Substitutions in a nanobody directed at an HPt domain-containing protein

A leucine on one of the target's helices sits at the heart of this site, where the binder's CDR1 and CDR2 meet. The target is an HPt domain-containing protein from Rhodospirillales, possibly a single domain of it, and the binder is a 120-residue nanobody. Every structure here is modelled, and every effect on binding comes from a calculation rather than an experiment.

Target: MPQPPPSPSEPPPANATPCDREILDMEPMLRNFGGPGPTVTMLYALFLENADELSRVLNERLALGDLDGVRLAAHSAAGAARTAGAGRVADLFGSVEEAALRGDAAVMRRDAAALDRALADVKILIARI

Starting nanobody: QVQLQESGGGLVQAGGSLRLSCAASGRIFILFFMAWFRQTPGKEREFVAAINWLGGSTLYADSVKGRLTISRGNAKNTVSLQMNVLKPDDTAVYYCAAEASDGDDAKYYWGQGTQVTVSS

Computed backbone of the complex, before any changes:
């Protein structure tokens, strides 16, 4: 989502830059669970554990050539990532799901390989709350 | 749509135990976690415990570690909260929560709550 950049020398406001919000838009979670605090922190820890597990399962199925397994893991992870506001992670999982449906191994491998970095970027933003 | 139903609340003396249960029903494509929250009048709802459905790992608020245990129940899509060594400060409405997908985007669901009252 395009957005004018905030000042880089100050702590960002909620959804400060377009890049930060593509990585993690915290506003829906904060609205649903009462703002920053231990509850939101624990819910993000839950999200990260589940996303890591689904990424592991996805890579395991990809190595086995099990396209249905890749598709199911990617579908599930994309949904959870969208609910958490992790749009870039959701887009990567969604791309892997679509590639699995059409048998596009090159896209599956490329975008599955990008997941570790995309999840690490989410972890960085979560640590700032 | 997904519905959550809590049970097991009631009145108990300090030092006693209760076991809460929550069942998720309806159209569930995938269940990501189930959790317990609690709320006292005039305060915000606070996290108590959660279980990741996929991997089975658990998380607890510091205030309840060692006294409350979340686990899967015997019935499908059911969690329990075993509450031991209860204190008057544990008095609250306990809400079940879940993140689940019905085949579309995952959503957060809430139950109606069950009252736990711990008398001194």
């Amino acid at each position: 989502m395009p957005q004018p950049p905030p000042s880089p020398s100050e702590p960002p406001p909620a959804n400060a830059t377009p890049c930060d919000r593509e990585i993690l838009d915290m506003e829906p979670m904060l609205r649903n669970f009462g703002g920053p605090g231990p509850t939101v922190t624990m819910l993000y820890a839950l999200f990260l554990e589940n996303a890591d597990e689904l990424s592991r399962v996805l890579n395991e199925r990809l190595a086995l050539g099990d396209l249905d397994g890749v598709r199911l893991a990617a579908h599930s992870a994309a949904g959870a990532a969208r609910t958490a506001g992790a749009g870039r992670v959701a887009d990567l999982f969604g791309s892997v799901e679509e590639a699995a449906l059409r048998g596009d191994a090159a896209v599956m491998r490329r975008d599955a390989a990008a997941l570790d970095r995309a999840l690490a970027d989410v972890k960085i933003l979560i640590a700032r709350i | 749509q997904v519905q959550l139903q809590e049970s097991g609340g009631g009145l108990v003396q300090a030092g006693g135990s209760l076991r809460l249960s929550c069942a998720a029903s309806g159209r569930i494509f995938i269940l990501f976690f189930m959790a317990w929250f609690r709320q006292t009048p005039g305060k915000e709802r606070e996290f108590v415990a959660a279980i990741n459905w996929l991997g089975g790992s658990t998380l607890y608020a510091d205030s309840v570690k060692g006294r409350l245990t979340i686990s899967r129940g015997n019935a499908k899509n059911t969690v329990s909260l075993q509450m031991n060594v209860l204190k008057p400060d544990d008095t609250a409405v306990y809400y079940c929560a879940a993140e689940a997908s019905d085949g579309d985007d995952a959503k957060y669901y809430w139950g109606q709550g069950t009252q736990v009252t711990v008398s001194s």

Numbering is sequential along each chain and follows no antibody scheme. The central leucine is target L46, with M42 and L43 to one side and the polar E49, N50 and E53 to the other. Binder CDR3 lies along a second helical stretch, from target H75 to T83. Each step modifies the baseline, the best design up to that point.

1. F33G + D105T. Binder F33, in CDR1, rests against target L43 and L46, while D105 in CDR3 has no stable partner. Predicted affinity decreases sharply, and the baseline is kept. The model cannot place this variant reliably, so its contacts are unknown. Removing an aromatic ring from a hydrophobic patch is the likelier cause, although D105T may contribute.

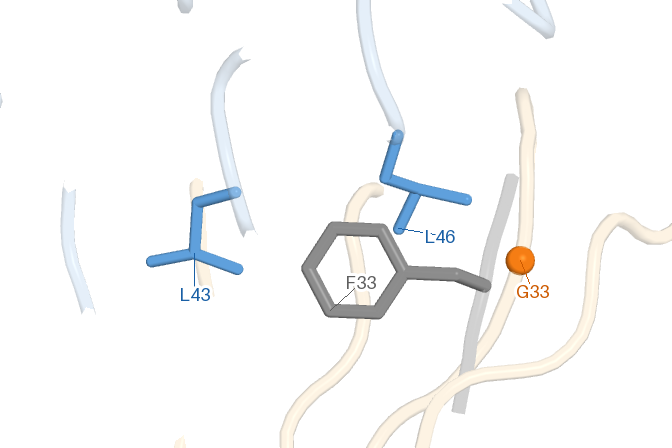
F33G near target L43 and L46, with the old side chain in gray, the new one in orange and target residues in blue. Dashes in these pictures mark polar contacts in a single prediction; the text counts only contacts that most of the models share.

2. F33L + A106G. Binder F33 again starts against target L43 and L46, and A106 in CDR3 hydrogen-bonds through its backbone to target T83. The pair is predicted to bind worse and is dropped. L33 only grazes L46, and binder F37 loses L43. G106 keeps the T83 bond and adds a backbone-to-backbone bond with target G79. Thinner coverage of the two leucines probably outweighs that addition.

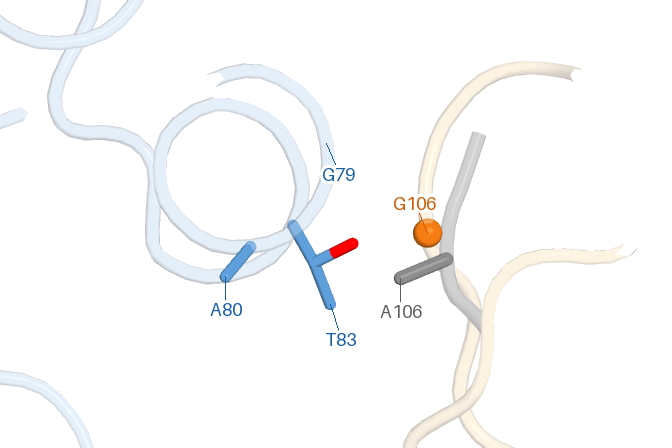
A106G with target G79, A80 and T83.

3. I30M. Binder I30, in CDR1, makes only marginal contact with target S76. Computed binding goes up, and M30 enters the baseline. The methionine settles against S76, and the backbone of binder G103 gains a hydrogen bond to target H75. A longer, unbranched side chain seems to reach a surface that isoleucine mostly misses.

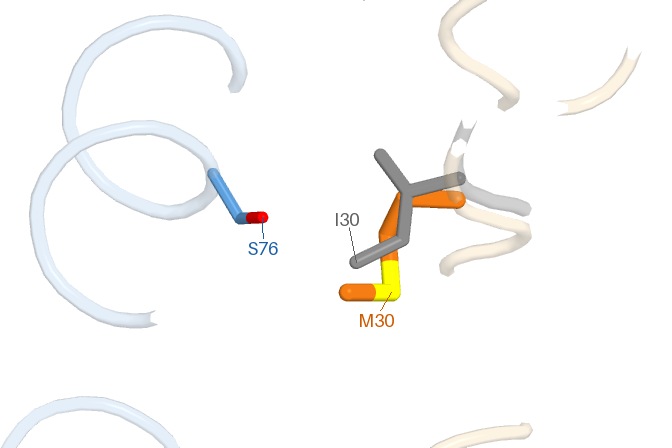
I30M beside target S76.

4. Y108I. Binder Y108, in CDR3, touches target M29, F33 and T83. The substitution is predicted to be tolerated, with no clear gain, so the baseline stands. I108 has no lasting contact with the target. The contacts do not explain why this costs so little, but the tyrosine appears less important than its position suggests.

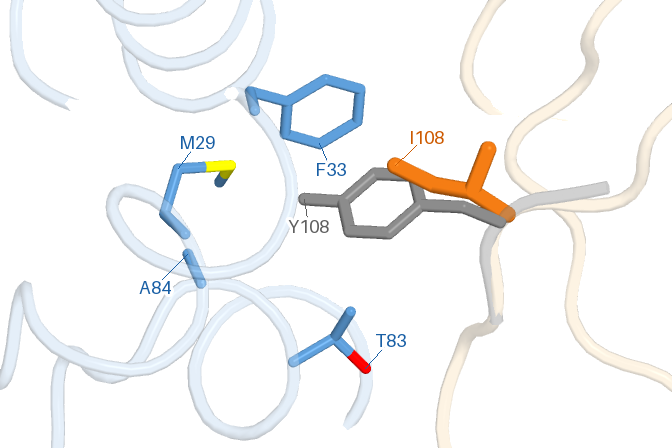
Y108I with target M29, F33, T83 and A84.

5. S57T + A106L. Binder S57, in CDR2, hydrogen-bonds to target E49; A106 now lies against target A80 as well as bonding to T83. Together these substitutions are predicted to weaken binding greatly, and they are discarded. T57 touches E49 without the hydrogen bond. L106 meets G79 and A80 but loses the T83 bond, and the bond from binder G103 to target H75 also disappears. A bulkier residue may push CDR3 away from the helix, though the two substitutions are not separated here.

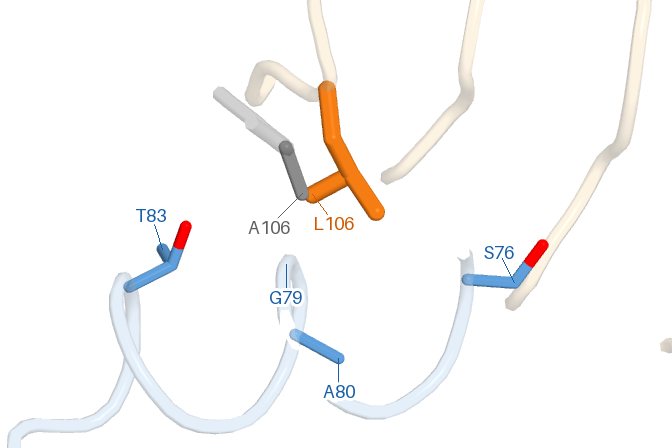
A106L with target S76, G79, A80 and T83.

6. A106Y + Y108Q. Binder A106 contacts target A80 and T83, and Y108 spans target M29, F33 and T83. Computed binding goes down steeply, leaving the baseline unchanged. Y106 lies on G79 and A80 with no bond to T83, and Q108 retains only T83. Backbone bonds from binder F32 to target N50 and from binder G103 to target H75 are lost too. The resemblance to step 5 suggests that the flat glycine-alanine surface leaves little room for a large residue at 106.

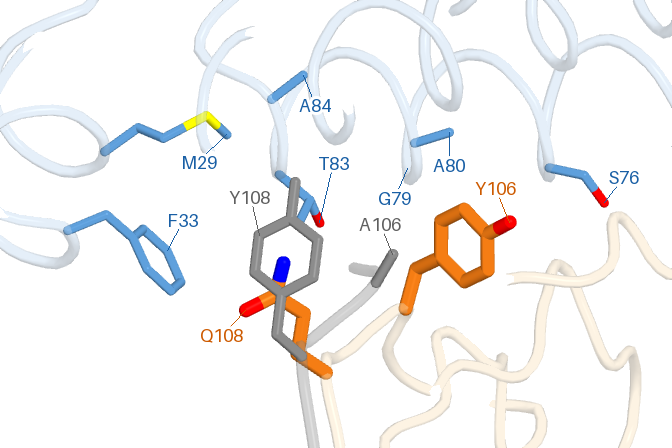
A106Y + Y108Q with target M29, F33, S76, G79, A80, T83 and A84.

7. G55R + S57T. In CDR2, binder G55 scarcely reaches target E53, and S57 hydrogen-bonds to target E49. Predicted affinity increases, and both substitutions are carried forward. R55 extends along E49 and E53 and forms a salt bridge with E53. T57 keeps the hydrogen bond and fits more closely against E49. A positive charge beside two glutamates is a plausible source of the gain, although threonine may share in it. T57 is evidently acceptable in this setting, which points further to A106L in step 5.

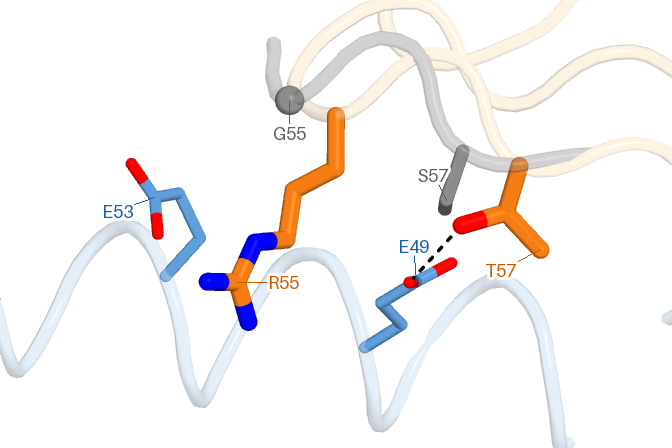
G55R + S57T facing target E49 and E53.

8. F29E + R55Y. Binder F29, in CDR1, leans on target L72 and H75, while R55 engages target E49 and E53. The combination is predicted to be severely damaging and is not retained. E29 just brushes H75, Y55 touches E53 without a salt bridge, and binder N52 loses its hydrogen bond to E49. Either the lost hydrophobic contact or the lost charge pairing could be responsible.

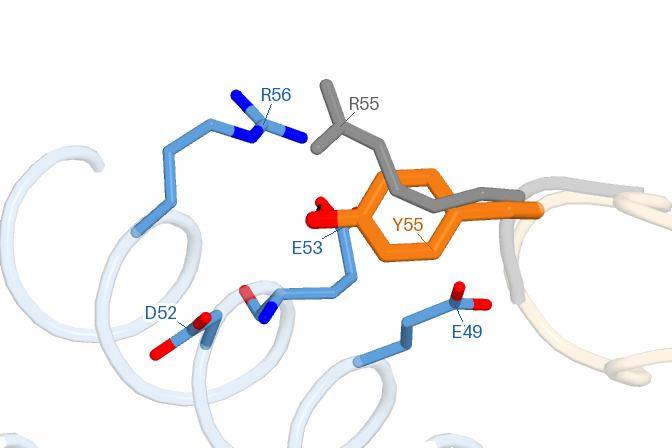
R55Y with target E49, D52, E53 and R56.

9. R55Y. This time binder R55, with its contact to target E49 and salt bridge to E53, is replaced alone. The variant is predicted to bind much worse, so arginine stays. Y55 still touches both glutamates but cannot pair with their charge. More distant contacts also lapse, including the salt bridge from binder D105 to target R82. Charge, more than bulk, thus seems to matter at 55. Because this substitution alone produces a large loss, step 8 says little about F29E.

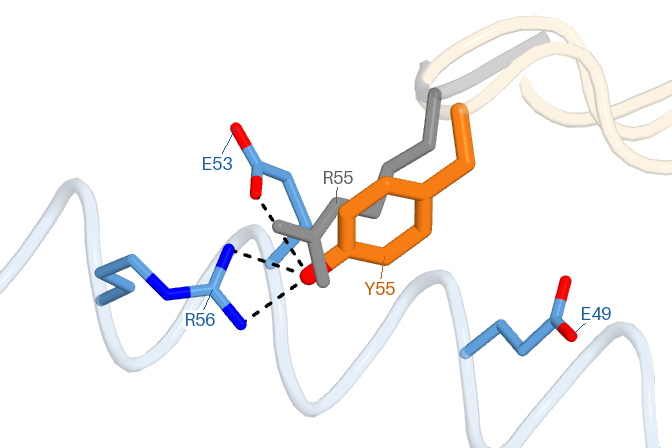
R55Y with target E49, E53 and R56.

10. F32L + G103E. Binder F32, in CDR1, contacts target N50, S76 and A80 and makes a backbone hydrogen bond to N50. The backbone of G103, in CDR3, bonds to target H75. The pair is predicted to be advantageous and joins the baseline. L32 keeps only the backbone bond, and E103 is barely in contact with H75, so local contacts do not account for the gain. Elsewhere, binder M30 reaches target L54 and L72 and framework E44 meets target G34, while binder F29 loses H75 and binder F33 loses L43. The smaller residue at 32 may let CDR1 reseat itself, but neither substitution is tested alone.

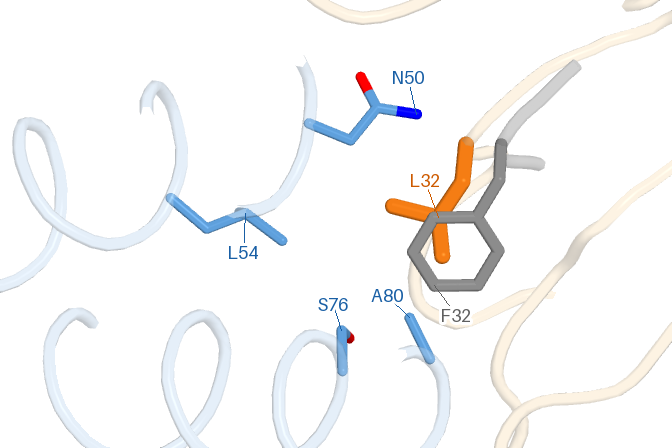
F32L with target N50, L54, S76 and A80.

11. F29S + F33L. In the current baseline, binder F29 touches target L72 and binder F33 touches target L46. Computed binding goes down, and both phenylalanines are kept. S29 hardly reaches L72. L33 holds on to L46, but binder N52 and R55 draw back from target E49, and binder L54 from target N50. Smaller CDR1 side chains may support the neighboring CDR2 less well, though either substitution could be the cause.

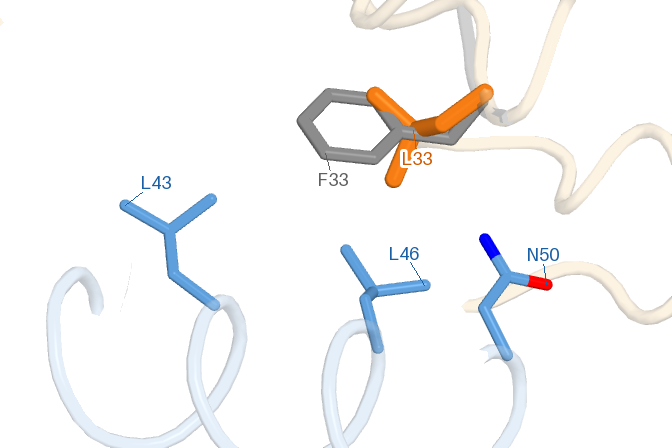
F33L with target L43, L46 and N50.

12. T57S + E103G. Both positions return to their starting residues. Binder T57 lies against target E49 and hydrogen-bonds to it, whereas E103 only skims target H75. The reversal is predicted to weaken binding and is set aside. S57 keeps the hydrogen bond without the close fit, and G103 recovers its backbone bond to H75. However, binder M30 loses target L72, and binder N52 loses its hold on target L46. At least one of T57 and E103 therefore appears useful, perhaps by positioning the loops.

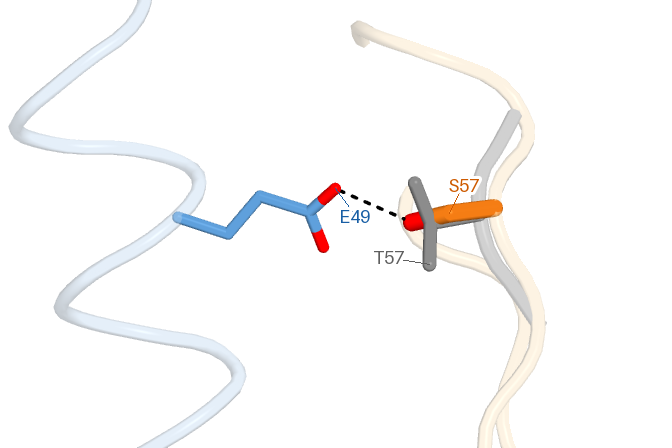
T57S beside target E49.

13. K107Q. Binder K107, in CDR3, makes glancing contact with target T83. Predicted affinity is essentially unchanged, and the baseline keeps lysine. Q107 is just as peripheral, which suggests that the positive charge contributes little here.

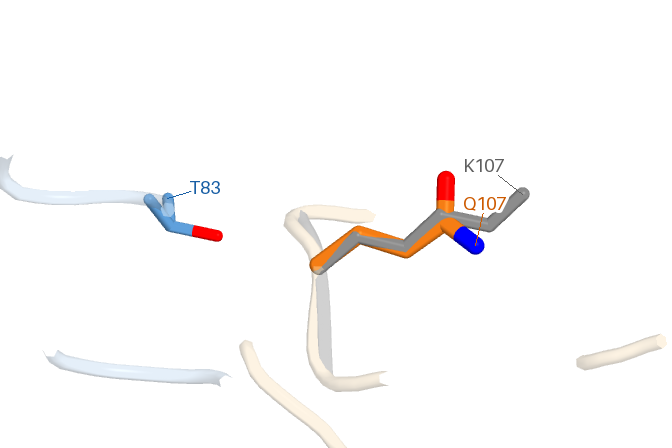
K107Q near target T83.

14. S101D. Binder S101, in CDR3, sits against target S76 and hydrogen-bonds to it. Computed binding stays about level, so the substitution is not adopted. D101 preserves both interactions, although binder M30 loses target L72 and binder D102 loses its backbone bond to target H75. Either small polar side chain seems able to partner the serine.

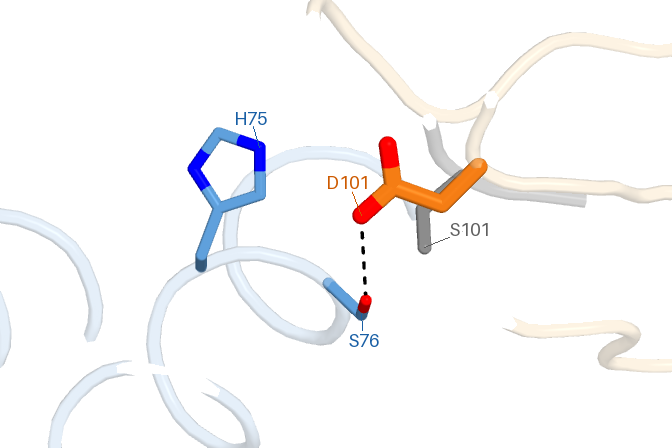
S101D with target H75 and S76.

15. D102V. Binder D102, in CDR3, hydrogen-bonds to target H75 through its backbone. Valine is predicted to be tolerated without benefit, and the baseline remains. V102 makes the same bond, as expected for an interaction that does not use the side chain.

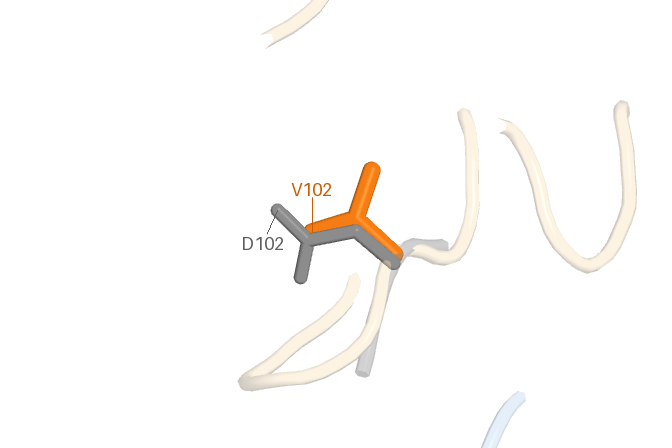
D102V, with no target residue close enough to be drawn.

The best design is the baseline from step 10, carrying I30M + F32L + G55R + S57T + G103E. It is predicted to bind much better than the starting nanobody, and its interface is modelled with confidence.

Final nanobody: QVQLQESGGGLVQAGGSLRLSCAASGRIFMLLFMAWFRQTPGKEREFVAAINWLRGTTLYADSVKGRLTISRGNAKNTVSLQMNVLKPDDTAVYYCAAEASDEDDAKYYWGQGTQVTVSS

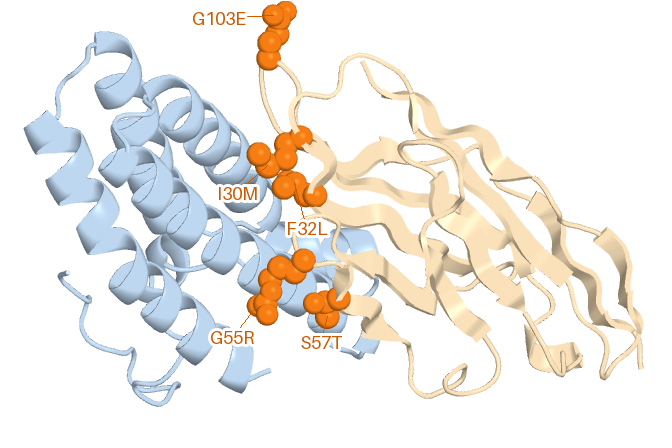
The final complex, with the target in pale blue, the binder in pale orange and side chains that differ from the start as orange spheres.

The predictions favor a binder that covers the target's hydrophobic patch and complements the acidic edge beside it. Binder F33, A50 and L59 cover target L46, while framework F37, F47 and W110 meet target L43, M42 and F33, respectively. In CDR1, a flexible hydrophobic residue such as M30 suits target L54, L72 and S76. In CDR2, position 55 favors arginine, whose salt bridge is to E49 in the final model, with N52 and T57 supplying hydrogen bonds to the same glutamate. L32 and E103 are favored as a pair, for reasons that remain uncertain.

The clearest thing to avoid is trading the charge at binder position 55 for tyrosine. Shrinking F29 or F33 and enlarging A106, whose backbone bonds to target T83, also accompany predicted losses, though only in paired substitutions. Binder positions 101, 102, 107 and 108 each accept the one replacement tried, with no predicted gain.